# Designing a nanobody against a DUF7734 protein

The target is a DUF7734 domain-containing protein from Cyanophyceae: MTNLPSLAARLENYTLKYPQEILLVHTLIDGEEDMVLVFKGFSSSLIRPTAYDPEVPVLPETAVVTSIDQLKSPYQPQSPQYIAQNISLESFIAKITALGL

The starting nanobody, numbered sequentially like the target: QVQLQESGGGLVQAGGSLRLSCAASGNVSGIEYIGWYRQAPGKERELVASITRSGRINYADSVKGRFTISRDNAKNTVYLQMNSLKPEDTAVYYCAAAVLERDSSGYSTAELKEYWGQGTQVTVSS

Co-folded model of the target and the binder:
């Protein structure tokens, strides 16, 4: 019996396996634009504060992901070190699925 | 800016226990993540355990069931309880924090900065 982890968990697991990489997830949450950094197994919004409650996800299941950027750590917004930009969610999911994530 | 100070390392026999502490000071309000890493001679630095602001915890497979990470928010301190130590756990253990720094002007210029402690040696003899 298979049980797929959430999108957030899959992205976080990717960054645990590749800890020198950061994912920048461009998204709409409740109709508002947000950017969520994922790295080293955790997620943090660049705009919204992180709740002190593990039951409140930073990247909720209702988020509409518009694109994913891959960057080298550390995150430098003035001089980002992109590995790839504007990856569709479908393409990134295919990539991590092929990696067993 | 954030300063991290590790303590609690030392020499211990296999099967023994140690408790590491990572005390954070400075502008700690932006800390999103604190993690313990280790680096043995000739090896890459690897994540051992981490805890996020929200309380989510991750462990490396090699330490799961033996190590426990915990946090005391009042003291801005994260602990790593290391039980059933093995010679393979010998390494310098580093505390690291990820701090998300935002502009207070109402425009986001968020930066994610990583801060590292100086490391503490853990040696497990057989």
């Amino acid at each position: 019996m298979t049980n797929l982890p959430s999108l957030a968990a899959r992205l976080e697991n990717y960054t645990l396996k590749y800890p020198q990489e950061i994912l920048l997830v461009h998204t709409l949450i409740d109709g508002e634009e947000d950017m969520v950094l994922v790295f080293k197994g955790f997620s943090s919004s660049l705009i919204r504060p992180t709740a002190y409650d593990p039951e409140v996800p930073v990247l909720p299941e209702t988020a509409v992901v518009t694109s994913i950027d891959q960057l080298k750590s550390p995150y430098q917004p003035q001089s980002p070190q992109y590995i790839a930009q504007n990856i569709s969610l479908e393409s990134f999911i295919a990539k991590i699925t092929a990696l067993g994530l | 800016q954030v300063q991290l100070q590790e303590s609690g390392g030392g020499l211990v026999q296999a099967g023994g226990s140690l408790r590491l502490s990572c005390a954070a000071s400075g502008n700690v309000s932006g800390i999103e993540y604190i993690g313990w890493y280790r680096q043995a001679p000739g090896k890459e630095r690897e994540l051992v355990a981490s805890i996020t602001r929200s309380g989510r915890i991750n462990y490396a497979d090699s330490v799961k069931g033996r190590f426990t990470i915990s946090r005391d928010n009042a003291k801005n301190t994260v602990y790593l309880q290391m039980n059933s130590l093995k010679p393979e756990d010998t390494a310098v253990y580093y505390c690291a924090a990820a701090v998300l720094e935002r502009d207070s002007s109402g425009y986001s210029t968020a930066e994610l900065k990583e801060y590292w402690g100086q490391g503490t040696q853990v040696t497990v003899s057989s």

All structures and binding effects here are computed, and it would take experiments to confirm them.

## The three binding loops

What does Y33W+S54R+S108P, one change in each CDR, do to the starting design?

Prediction: Affinity rises sharply, and this variant becomes the current lead. W33 keeps the tyrosine's packing against target K40 and F42 and adds a hydrogen bond to the K40 backbone. Where serine only grazed the target, the longer R54 hydrogen-bonds to the backbone of target D53, P54 and V56. P108 settles against target L46. The pose also shifts, and no single change can take the credit.

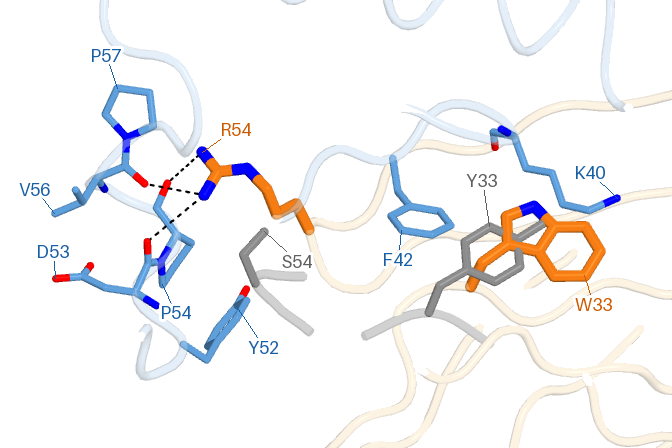
S54R and Y33W near target K40, F42, D53, P54 and V56, with old side chains in gray, new ones in orange and target residues in blue. Here and below, any dashes link polar atoms that lie close in one sampled model; the discussion ignores those that don't recur across predictions.

How does the lead respond to I34T+R54S+R56I, in CDR1 and CDR2?

Prediction: The variant is a far poorer predicted binder, with no reliable pose. Binder I34 had no lasting target contact, but R54 held the target backbone, and R56 formed a salt bridge with target E12 and a hydrogen bond to N13. Neither serine nor isoleucine offers arginine's reach or charge.

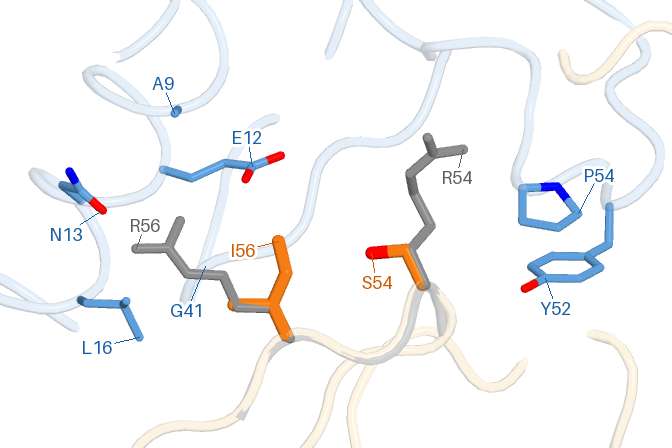
R54S and R56I laid onto the earlier pose, near target E12, N13 and P54.

What about I34T alone?

Prediction: Affinity is essentially unchanged, and the lead keeps I34. Neither side chain steadily touches the target, which suggests that the previous loss came from replacing one or both arginines.

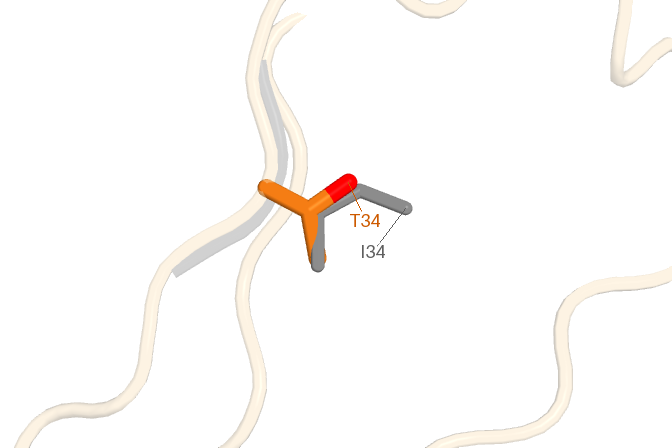
I34T, with no target residue close enough to draw.

## CDR3 and the target's loops

What follows from R102K+Y107F+E114Y, all in CDR3?

Prediction: Affinity falls steeply, and the pose becomes uncertain. In the lead, R102 hydrogen-bonds to target S44, Y107 rests on target P49, and E114 only brushes the target. Lysine keeps the charge but loses arginine's broad hydrogen-bonding group, phenylalanine lacks a hydroxyl, and Y114 removes a negative charge near target K40. Any of these could matter.

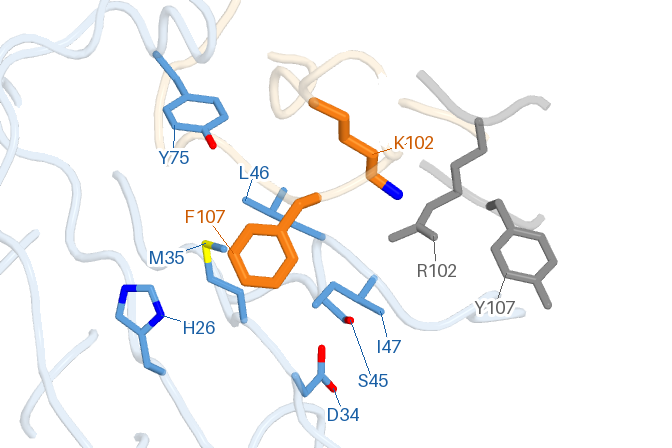
Y107F and R102K laid onto the earlier pose, near target S45, L46 and I47.

How does R56K+P108L+L112H fare?

Prediction: This is a much poorer predicted binder, without a dependable placement. Lysine may not reproduce the bonds of R56 to target E12 and N13, and leucine relaxes the backbone where P108 meets target L46. Histidine brings polarity where L112 lay against the rings of target F39 and Y75.

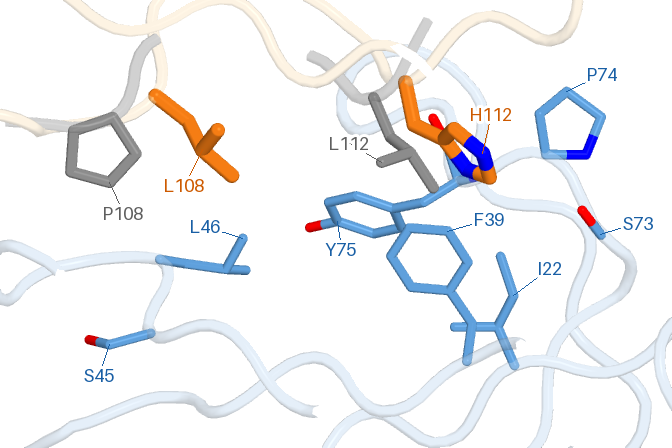
L112H and P108L near target F39, L46 and Y75.

And R56Y+R102A+L112I?

Prediction: Affinity drops far below the lead's, with no convincing pose. Tyrosine cannot form the salt bridge to target E12, and alanine cannot replace the side-chain bond to target S44. I112 stays hydrophobic but presents a different shape to target F39 and Y75. Their separate costs are unknown.

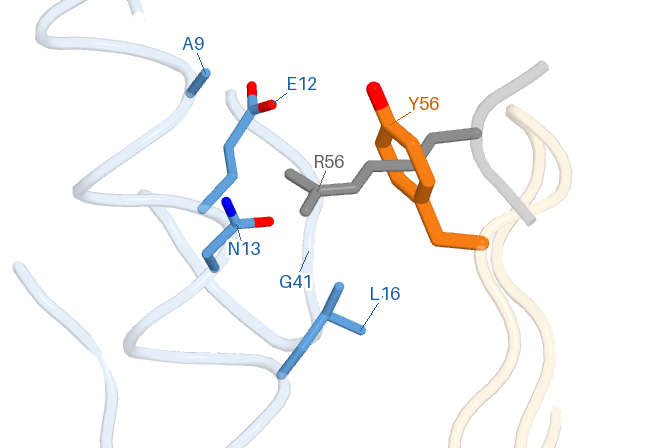
R56Y near target E12, N13 and L16.

## CDR1, CDR3 and the target's central strands

What happens with the CDR1 charge reversal E32K?

Prediction: Affinity falls sharply on this change alone, and no clear pose remains. Binder E32 lies against target F42 and hydrogen-bonds to target S44. Lysine's amino group cannot accept a hydrogen bond as the carboxylate does, a plausible reason for the loss.

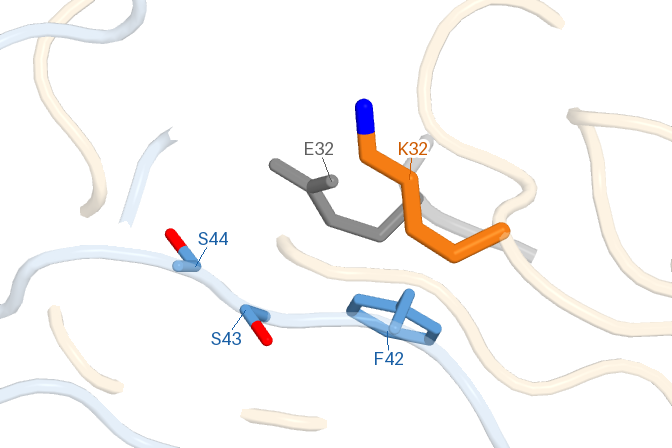
E32K beside target F42, S43 and S44.

What is the effect of E32Q+W33Y+P108M?

Prediction: The result is a far poorer predicted binder whose position is unresolved. Q32 resembles glutamate but carries no charge to target S44. Y33 gives up the indole that was bonded to the target K40 backbone, and M108 replaces the rigid ring on target L46. Glutamine is not tested alone, so its share is unclear.

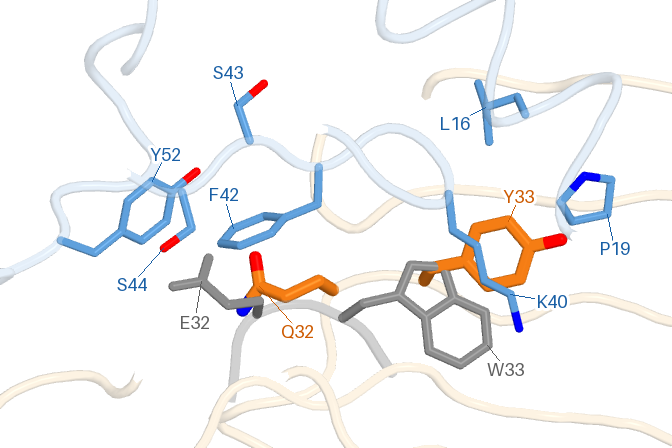
W33Y and E32Q near target K40, F42 and S44.

How does the CDR3 variant G106R+Y107K+L112P compare with the lead?

Prediction: Affinity falls, though less drastically. R106 reaches beyond the glancing contact of glycine to bond with the backbone of target T50 and A51. K107 meets target I47 where tyrosine met P49, and P112 adds target L37 to its F39 and Y75 contacts. But the pose shifts: binder E32 loses its bond to target S44, binder T52 leaves target F42, and binder R53 leaves target Y52. The new contacts apparently fail to compensate.

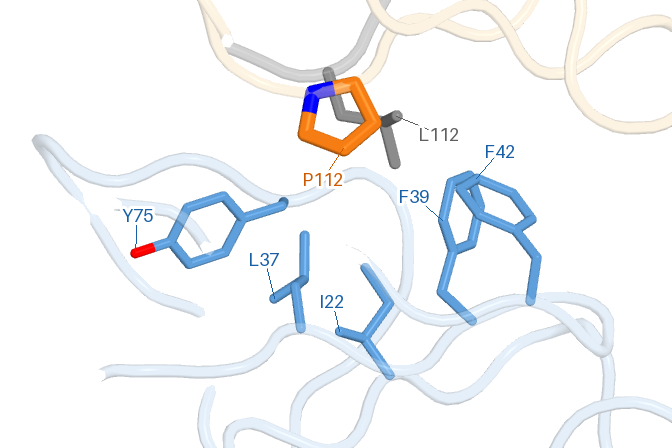
L112P among target L37, F39, F42 and Y75.

What does W33G do?

Prediction: Affinity plunges, and the nanobody has no trustworthy pose. Glycine removes both the ring covering target K40 and F42 and its hydrogen bond to the K40 backbone. It may also loosen CDR1. A large side chain appears important here.

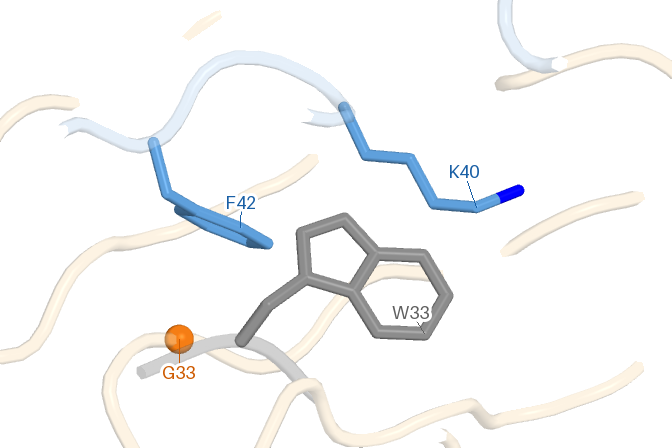
W33G beside target K40 and F42.

Where does E32L+N58T+R102H leave the design?

Prediction: It becomes a much poorer predicted binder, with its placement in doubt. Leucine might cover target F42 but cannot replace the bond from E32 to target S44, and the shorter H102 may not reach that serine either. T58, in CDR2, alters a contact with target L16. Losing both partners of S44 is one possible explanation.

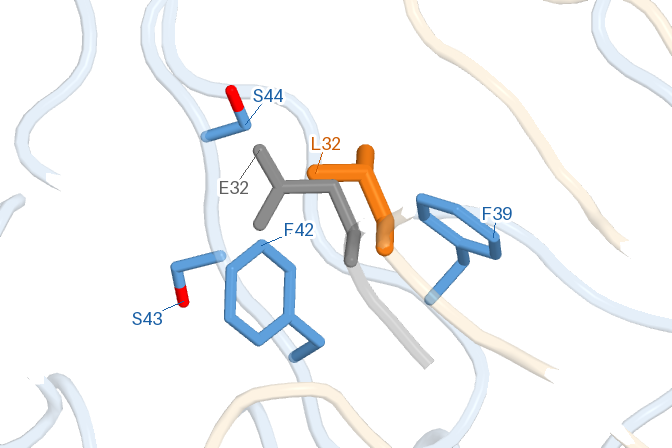
E32L near target F39, F42 and S44.

## The flanks and center of the interface

What comes of S105I+Y107W+L112I in CDR3?

Prediction: Affinity falls a long way, although a pose is retained. I105 loses serine's faint touch on target P49, and W107 lies on target I47 instead of P49. I112 keeps target F39 and Y75 and adds L37. These modest differences do not explain so large a drop.

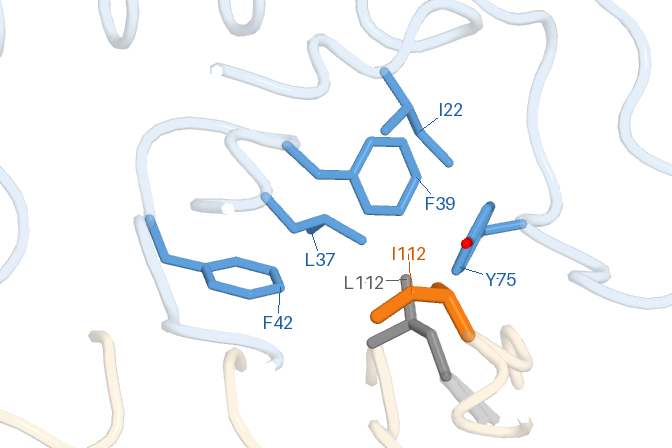
L112I among target L37, F39, F42 and Y75.

How about R53I+P108Q+L112H, in CDR2 and CDR3?

Prediction: This variant is a far poorer predicted binder. I53 touches target F42 where arginine lay on target Y52, and Q108 only skims target L46. H112 keeps target F39 and Y75 and gains a hydrogen bond to the Y75 backbone. However, binder W33 and A98 both leave target F42, and framework Y37 loses a hydrogen bond to target K40. Disruption at the center probably outweighs the gains at the edge.

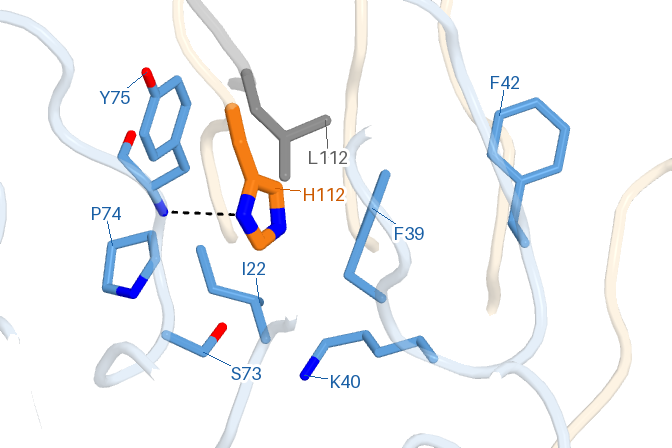
L112H near target F39, P74 and Y75.

What does R56L do by itself?

Prediction: Affinity falls heavily, and no credible pose emerges. Leucine can make neither the salt bridge to target E12 nor the hydrogen bond to target N13. This lead seems to depend on that polar attachment to the helix.

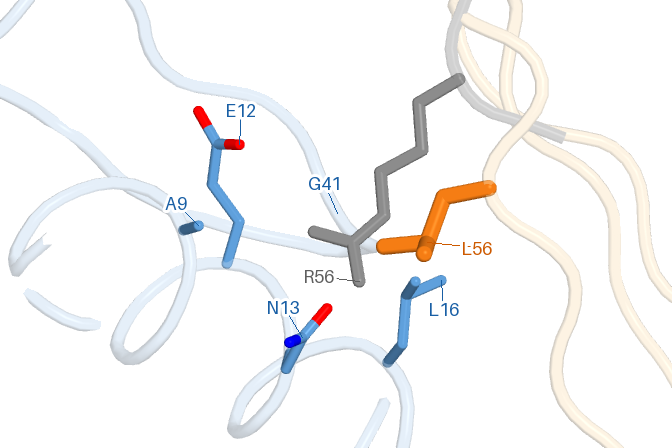
R56L near target E12, N13 and L16.

How does E32R behave?

Prediction: It yields a much poorer predicted binder with no settled pose. Like lysine, arginine reverses the charge and cannot accept a hydrogen bond from target S44. Every replacement tried at binder position 32 accompanies a large loss, consistent with a preference for the carboxylate.

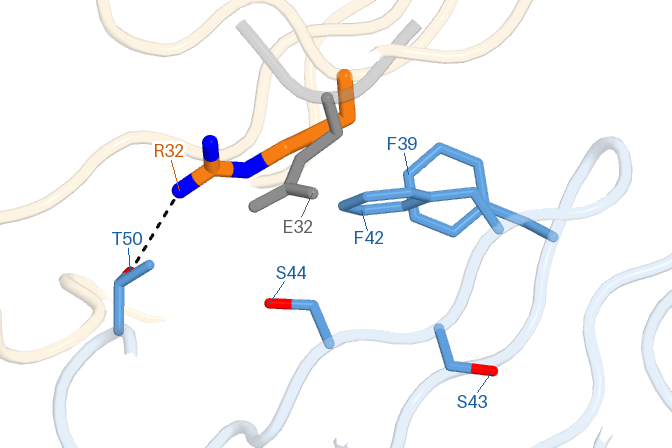
E32R near target F42, S44 and T50.

What is the outcome of W33G+Y107I+A110T?

Prediction: Affinity is far lower, and the pose is again uncertain. Isoleucine replaces the ring on target P49, and threonine adds bulk where A110 just grazed target Y75 and P77. Since W33G alone has a similar result, little can be learned about the other changes.

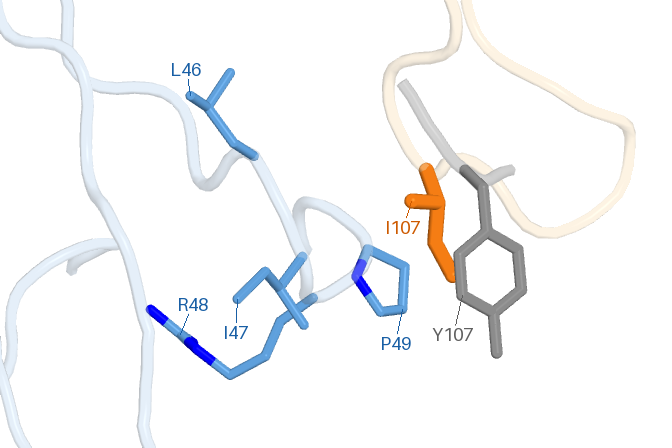
Y107I near target L46, I47, R48 and P49.

## Around target F39, G41 and F42

What happens with A98L, at the base of CDR3?

Prediction: Affinity rises, and the variant becomes the current lead. Alanine touched only target F42, whereas leucine spans F39 and F42. Binder E32 also gains packing against target S44. The larger hydrophobic side chain probably fills space beside the aromatic rings that a methyl group left open.

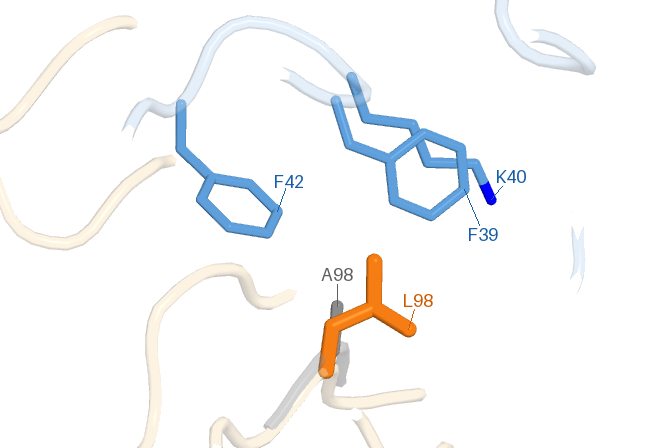
A98L beside target F39, K40 and F42.

What does R56L do in a lead that carries L98?

Prediction: Affinity holds about level, so the lead keeps R56. Leucine gives up the bonds to target E12 and N13, but retains contact with target L16 and adds G41, which binder T52 now touches too. The same change was very costly with A98. Firmer central packing from L98 may make the salt bridge dispensable.

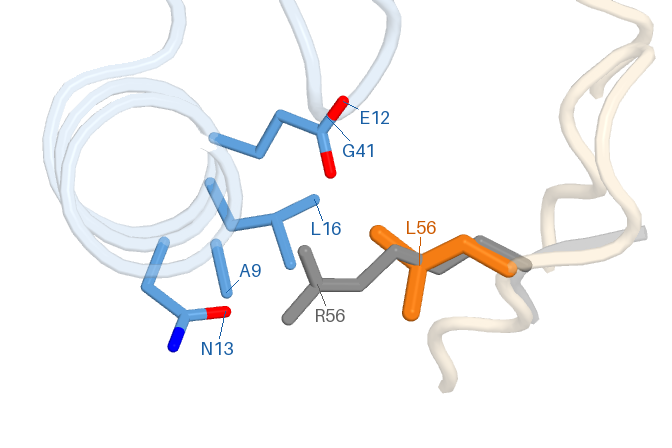
R56L near target E12, L16 and G41.

How does S29F+R56L+A110G, spread across the CDRs, compare?

Prediction: It is a better predicted binder and takes over as the current lead. Serine had no steady contact, whereas F29 lies against target T50 and Y52. L56 again meets target L16 and G41, and G110 remains at the fringe, near target Y75 and P77. Binder R54 loses its bond to the target P54 backbone but takes up the salt bridge with target E12, and binder R102 gains packing on target T50. With R56L neutral alone, F29 is a plausible source of the gain, though it is never isolated.

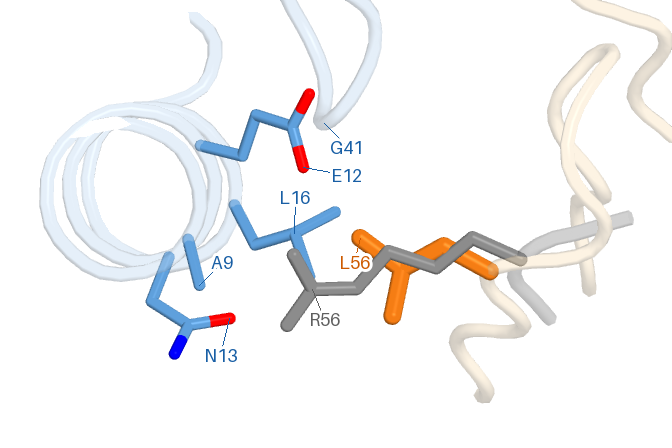
R56L with target E12, N13, L16 and G41.

## What this target wants from a binder

The best design overall carries S29F+Y33W+S54R+R56L+A98L+S108P+A110G and is a far better predicted binder than the start: QVQLQESGGGLVQAGGSLRLSCAASGNVFGIEWIGWYRQAPGKERELVASITRRGLINYADSVKGRFTISRDNAKNTVYLQMNSLKPEDTAVYYCAALVLERDSSGYPTGELKEYWGQGTQVTVSS

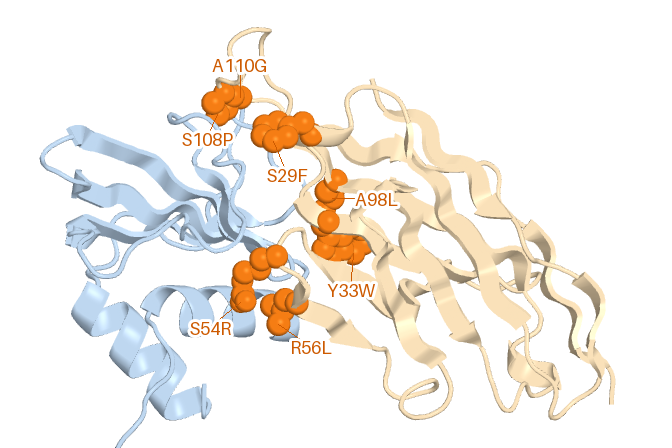
The final complex, with the target in pale blue, the binder in pale orange and side chains that differ from the start as orange spheres.

The predictions favor hydrophobic cover over target F39 and F42: a large aromatic at binder position 33, which also lies on target K40, and leucines at 98 and 112. Beside this patch, they favor binder E32 as a hydrogen-bonding partner for target S44. Single changes support W33, L98 and E32 most directly.

Evidence for the rim comes mostly from combined changes. There the favored design places F29 on target T50 and Y52, R102 on target S44 and T50, Y107 on target P49, and P108 on target L46 through R48. It also keeps an arginine paired with target E12, supplied by binder position 54 when 56 is leucine.

The predictions argue against a positive charge at binder position 32, stripping the side chain from 33, and replacing R56 with leucine before L98 is in place. They also discourage gaining peripheral contacts at the expense of those with target F42 and S44.